Shaping an antibody against a bacterial RNase III domain

The binder covers a patch of helices and loops on the RNase III domain of Ribonuclease 3 from Leifsonia xyli subsp. xyli. This surface combines acidic side chains, exposed leucines, an arginine and a glycine-rich loop.

Target sequence: RSALLEKLGVDIDPELLELALTHRSYAYENGGIPNNERLEFLGDSILGQAVTVKLFRENPGLDEGELAKRRASLVSSVALAEVARGIGLGEYLLLGRGENQSGGREKASILADTVEAVIGAVYLDAG

Starting antibody Fv: VH: QVQLVQSGAEVKKPGASVKVSCKASGYRTKSLNINWVRQATGQGLEWMGWMIPIIYQLGYAQKFQGRVTMTRNTSISTAYMELSSLRSEDTAVYYCARLRLLDREDGSYALDVWGQGTTVTVSS VL: QSVLTQPPSVSAAPGQKVTISCSGSSSDTLRYGVYWYQQLPGTAPKLLIYSNNKRPSGIPDRFSGSKSGTSATLGITGLQTGDEADYYCGTLDPTEKGGVVFGGGTKLTVL

Every structure and effect described here comes from computational prediction, not measurement. Numbering runs sequentially along each chain, and binder residues are marked heavy or light. Each candidate is built on, and compared with, the best design so far, called the template.

Initially, heavy CDR1 faces target Asp13 and Asp125, heavy CDR2 covers target Leu16, Pro34 and Arg38, and heavy CDR3 reaches target Tyr26 and Leu94. The light chain meets the loop around target Gly31.

Light Leu92 to Arg, when placed in the template, leaves predicted binding where it was. The leucine only grazes target Asn30 and Ile33. Arginine also brushes target Gly31 but finds no partner for its charge, and the template stays.

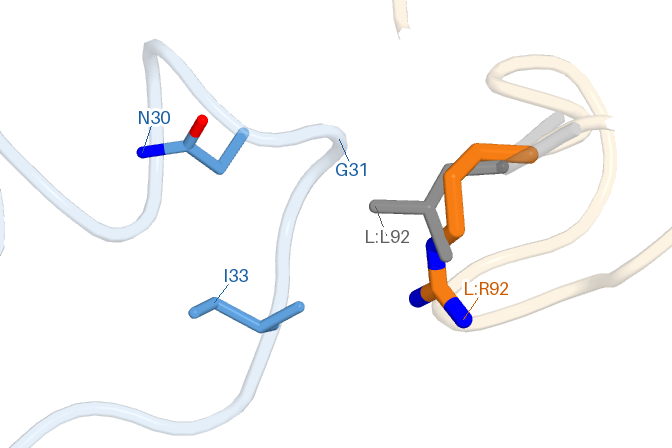
Light Leu92 to Arg beside target Asn30, Gly31 and Ile33, with the old side chain gray, the new one orange and the target blue. Each close-up shows one of several predicted models, with close polar atoms joined by dashes; the text counts only contacts that most of the models share.

Heavy Ile55 to Thr with heavy Gln57 to Asp is predicted to bind more tightly than the template. Threonine gives up packing against target Leu19 but keeps the hydrogen bond from its backbone to target Arg38. Aspartate lies against that arginine, as glutamine does, and adds a salt bridge, which plausibly outweighs the lost packing. Both substitutions carry forward.

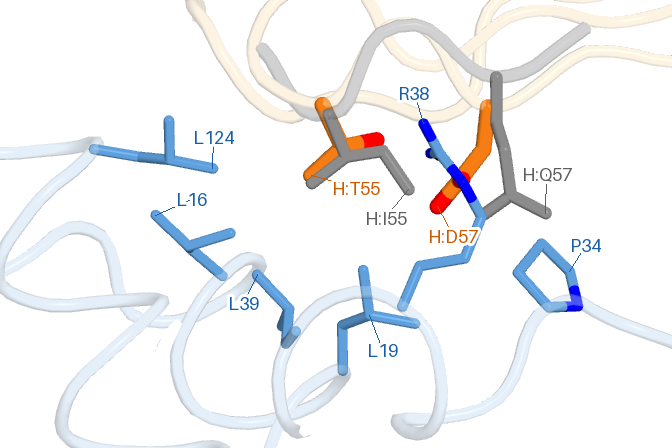
Heavy Ile55 to Thr and Gln57 to Asp near target Leu19, Pro34 and Arg38.

With light Leu92 to Thr and light Gly98 to Leu, predicted binding goes down sharply. The glycine makes backbone-to-backbone hydrogen bonds with target Gly31 and Gly32, which leucine trades for packing against target Ile33 and Pro34. Threonine loses contact with target Asn30. A side chain at light position 98 may hold the backbones apart, though neither substitution is tested alone.

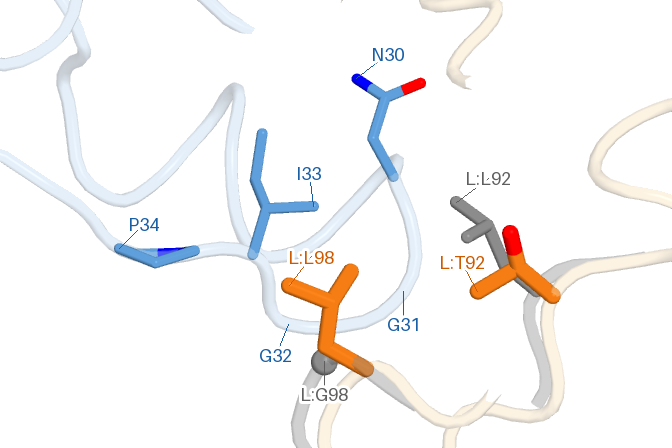
Light Gly98 to Leu and Leu92 to Thr along target Asn30 through Pro34.

The heavy Ser31 to Tyr variant is dropped, as it is expected to bind worse. Tyrosine keeps the backbone hydrogen bond to target Asp13 and reaches target Leu19, but loses serine's side-chain bond to the aspartate. The added packing apparently cannot replace a well-placed small hydroxyl.

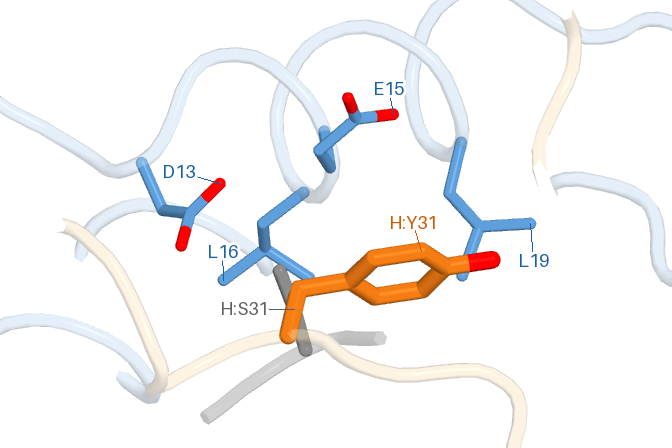
Heavy Ser31 to Tyr near target Asp13, Glu15, Leu16 and Leu19.

With heavy Ile54 to Val and heavy Tyr56 to Leu, the modelled association seems to deteriorate. Isoleucine spans target Leu16 and Leu124, whereas valine, one carbon smaller, reaches only the first. Either residue at heavy position 56 merely skims target Arg38, so lost hydrophobic contact is the likelier cause.

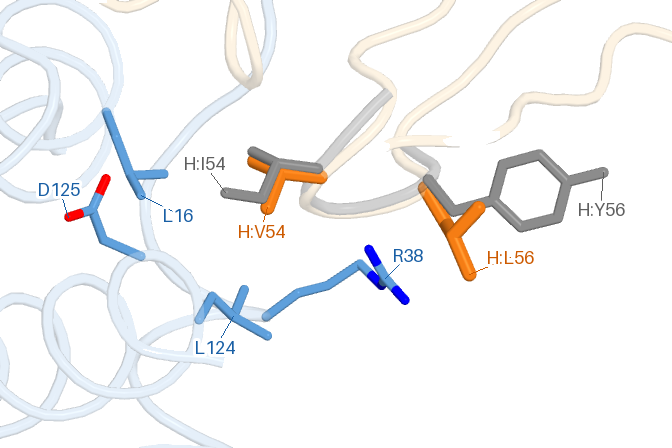
Heavy Ile54 to Val and Tyr56 to Leu near target Leu16, Arg38 and Leu124.

Heavy Lys30 to Arg and light Gly33 to Pro, placed in the template, shift predicted binding favorably. Lysine hardly reaches target Asp13, while arginine engages target Asp125 through a salt bridge and a hydrogen bond to its backbone. Light position 33 has no stable target contact, but proline may stiffen its loop, where light Tyr32 gains a bond to the backbone of target Gly31. Either could contribute, and both carry forward.

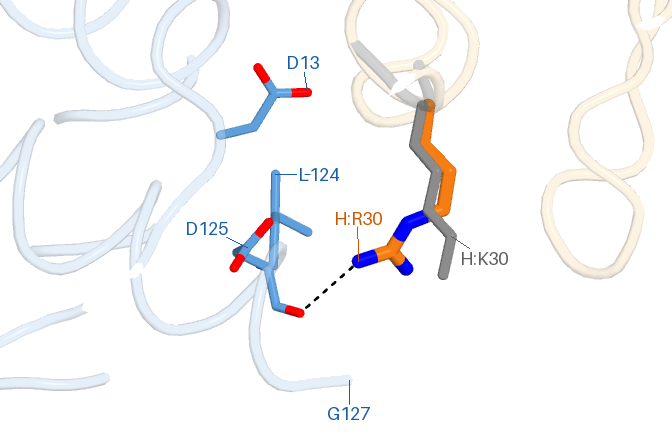
Heavy Lys30 to Arg near target Asp13, Leu124 and Asp125.

Heavy Gly107 to Leu with light Gly98 to Met is predicted to bind far more loosely. The heavy glycine sits lightly against target Tyr26 and Asn30, and the light glycine pairs backbones with target Gly31. The candidate cannot be placed reliably on the target, so crowding is only a guess.

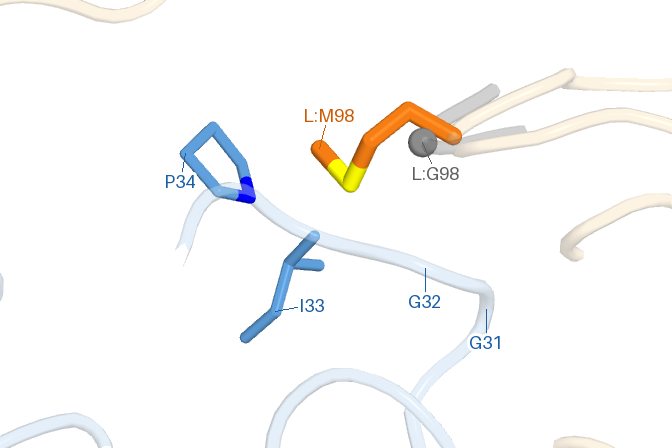
Light Gly98 to Met beside target Gly31 through Pro34.

With heavy Trp50 to Asp and heavy Thr55 to Met, computed binding falls steeply. In the template, tryptophan rests on target Pro34 and the threonine backbone bonds to target Arg38. No dependable arrangement emerges for this candidate, but replacing an aromatic face with a small charge plausibly strips the proline of its packing partner.

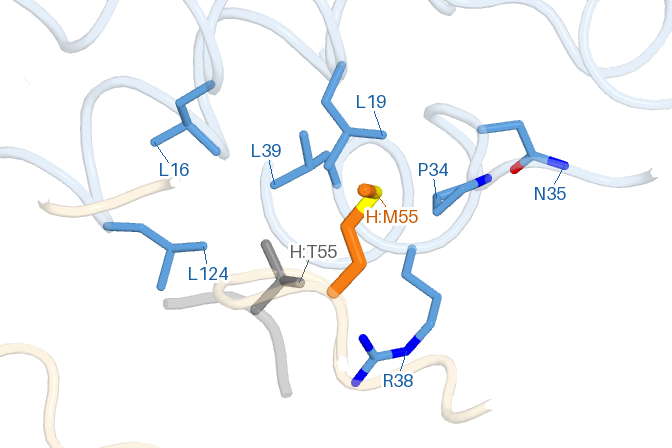
Heavy Thr55 to Met, overlaid on the template's pose, near target Leu19, Pro34 and Arg38.

The variant with light Asp28 to Asn and light Pro94 to Gly brings no predicted gain or loss. Neither position holds a lasting target contact before or after. Light Tyr32 loses its bond to target Gly31 at no evident cost, and the template stays.

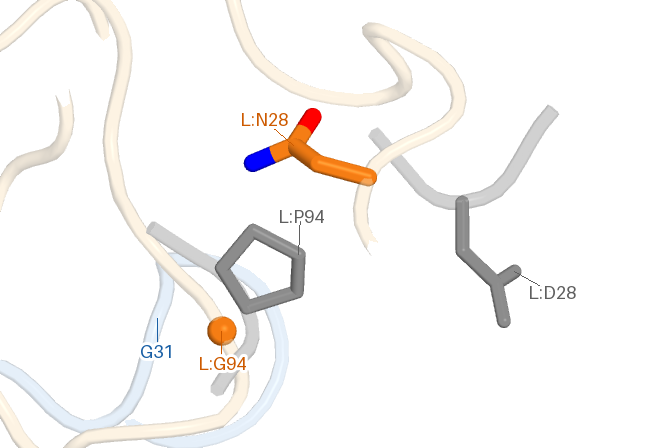
Light Pro94 to Gly and Asp28 to Asn, with target Gly31.

With light Asp28 to Asn and light Tyr32 to Phe, the modelled association seems to hold. The asparagine stays clear of the target. Phenylalanine loses the hydrogen bond to target Gly31 but still lies against it and target Asn30, suggesting that the ring suffices. Neither substitution is retained.

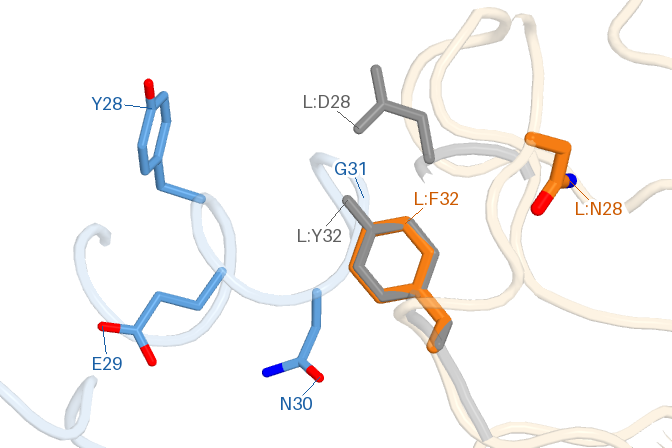
Light Tyr32 to Phe and Asp28 to Asn, with target Tyr28 through Gly31.

Heavy Arg100 to Lys and heavy Leu101 to Phe, placed in the template, shift predicted binding unfavorably. Lysine preserves the salt bridge to target Glu15. Phenylalanine keeps contact with target Glu18 and Leu94 but loses target Tyr26. A flat ring may fit less well than branched leucine, although the lysine could share the blame.

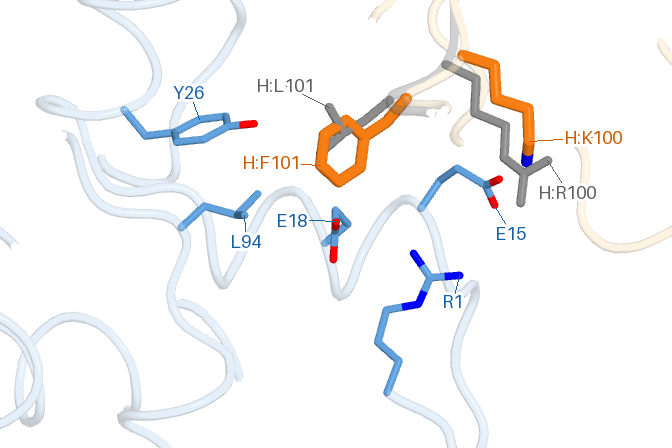
Heavy Leu101 to Phe and Arg100 to Lys near target Glu15, Glu18, Tyr26 and Leu94.

Heavy Thr29 to Ile is predicted to bind more tightly than the template. Direct contacts do not explain this: threonine only brushes target Asp13, and isoleucine has no consistent contact. Nearby, heavy Tyr27 switches from target Asp11 to Glu15, heavy Arg28 leaves target Asp11, and heavy Arg30 settles against target Asp125. The substitution may therefore act by reshaping the loop, and it carries forward.

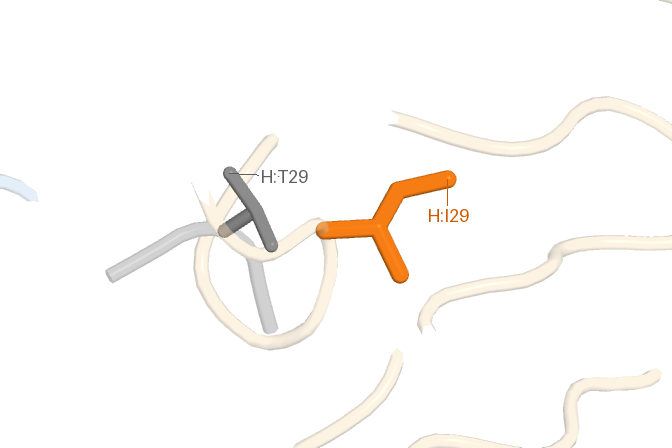
Heavy Thr29 to Ile, with no target residue close enough to draw.

With heavy Arg30 to His and heavy Asp57 to Thr, predicted binding goes down. Arginine's salt bridges to target Asp13 and Asp125 give way to a histidine hydrogen bond with the former. Threonine still touches target Arg38 but cannot pair with its charge. Lost charge complementarity, at either site or both, is the likely reason.

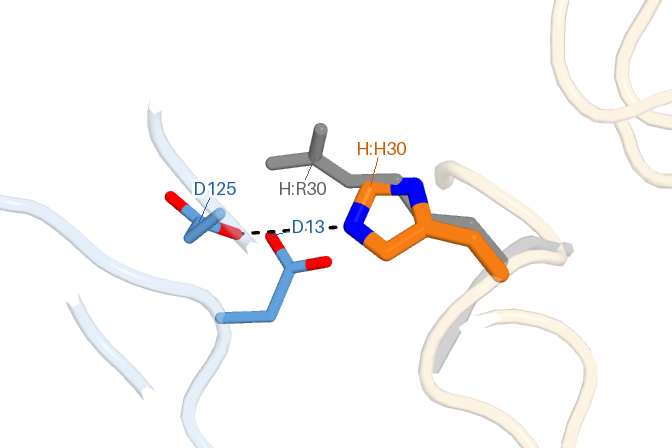
Heavy Arg30 to His near target Asp13 and Asp125.

The variant with heavy Thr55 to Lys and light Gly98 to Leu is dropped, with far worse predicted binding. Its placement is too uncertain to assign contacts. Lysine would bring positive charge to where the threonine backbone bonds to target Arg38, and leucine may again disrupt the pairing with target Gly31 and Gly32.

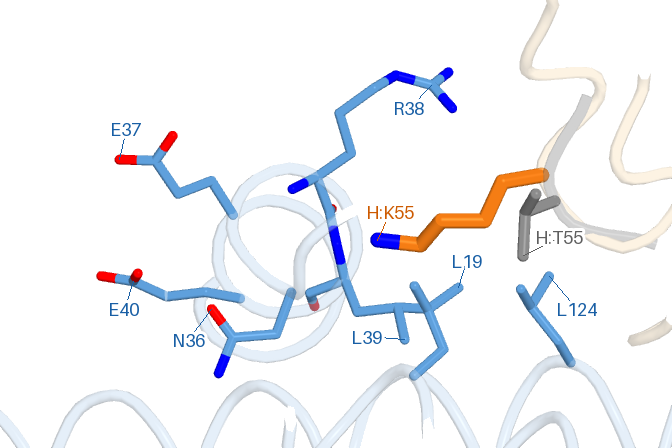
Heavy Thr55 to Lys, overlaid on the template's pose, near target Leu19, Arg38 and Glu40.

With heavy Arg104 to Lys and light Leu92 to Ile, the computed association seems to hold. Lysine loses arginine's hydrogen bonds to the backbone of target Glu91, Tyr92 and Leu93, but keeps its own backbone bond to target Tyr26 and its packing against target Leu94. Isoleucine touches target Gly31 instead of Asn30 and Ile33. The lost bonds appear dispensable here, and the template stays.

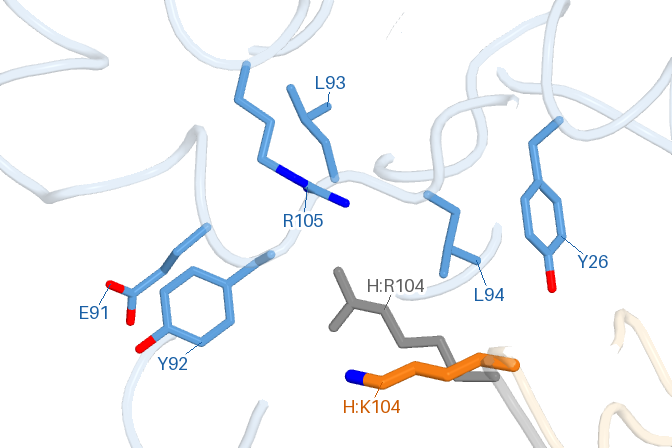
Heavy Arg104 to Lys near target Tyr26 and Glu91 through Leu94.

Heavy Gly107 to Leu and light Lys97 to His, placed in the template, shift predicted binding very unfavorably. Locally both gain: leucine presses on target Tyr26 and Asn30, which glycine only grazes, and histidine adds a hydrogen bond to the existing contact with target Gly32. However, heavy Arg104 loses its bonds to target Tyr26 and Leu93, suggesting that added bulk displaces heavy CDR3.

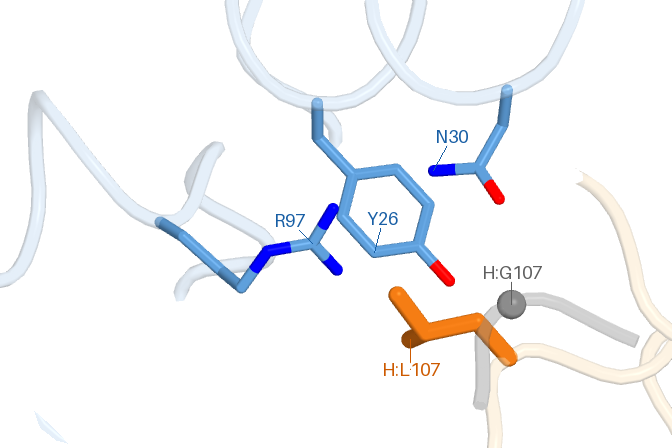
Heavy Gly107 to Leu near target Tyr26, Asn30 and Arg97.

Heavy Ser31 to Tyr with heavy Arg104 to Tyr is predicted to bind far more loosely. The serine's bond to target Asp13 disappears, as does the salt bridge from heavy Arg28 to that residue. Heavy Tyr104 gives up the bonds to the backbone of target Glu91 through Leu93 and bonds to target Arg105. Since lysine sheds the same bonds without apparent cost, ring bulk and the disruption around target Asp13 are likelier explanations.

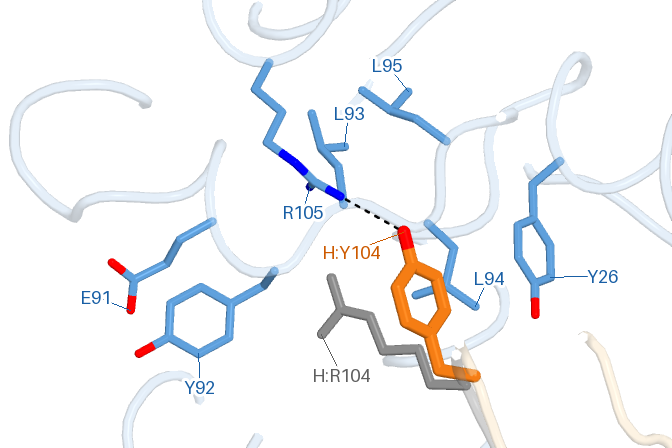
Heavy Arg104 to Tyr near target Tyr26, Leu94 and Arg105.

The best design overall combines heavy Thr29 to Ile, Lys30 to Arg, Ile55 to Thr and Gln57 to Asp with light Gly33 to Pro. It is predicted to bind far better than the starting antibody, with a confidently modelled interface.

Final sequence: VH: QVQLVQSGAEVKKPGASVKVSCKASGYRIRSLNINWVRQATGQGLEWMGWMIPITYDLGYAQKFQGRVTMTRNTSISTAYMELSSLRSEDTAVYYCARLRLLDREDGSYALDVWGQGTTVTVSS VL: QSVLTQPPSVSAAPGQKVTISCSGSSSDTLRYPVYWYQQLPGTAPKLLIYSNNKRPSGIPDRFSGSKSGTSATLGITGLQTGDEADYYCGTLDPTEKGGVVFGGGTKLTVL

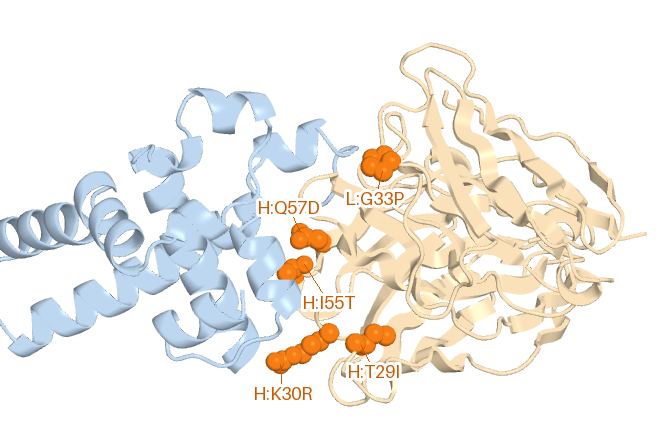
The final complex, with the target pale blue, the binder pale orange and side chains that differ from the start as orange spheres.

For this target, the predictions favor matched charges around a hydrophobic patch: arginine at heavy 30 for target Asp13 and Asp125, a small hydroxyl at heavy 31 for target Asp13, and aspartate at heavy 57 for target Arg38. They favor keeping heavy Ile54 across target Leu16 and Leu124, heavy Trp50 on target Pro34, and heavy Leu101 against target Leu94. Isoleucine at heavy 29 appears to help indirectly. Of these preferences, only those at heavy 29 and 31 rest on single substitutions.

The predictions also favor close backbone approaches, from light Gly98 to the target's glycine-rich loop and from heavy 104, as arginine or lysine, to target Tyr26. Light 92 tolerates arginine or isoleucine, and light 32 can do without its hydroxyl. The changes to avoid are removing the charge pairs, shrinking the hydrophobic contacts, and adding bulk at heavy 31, heavy 107 or light 98, even where a larger side chain makes new contacts.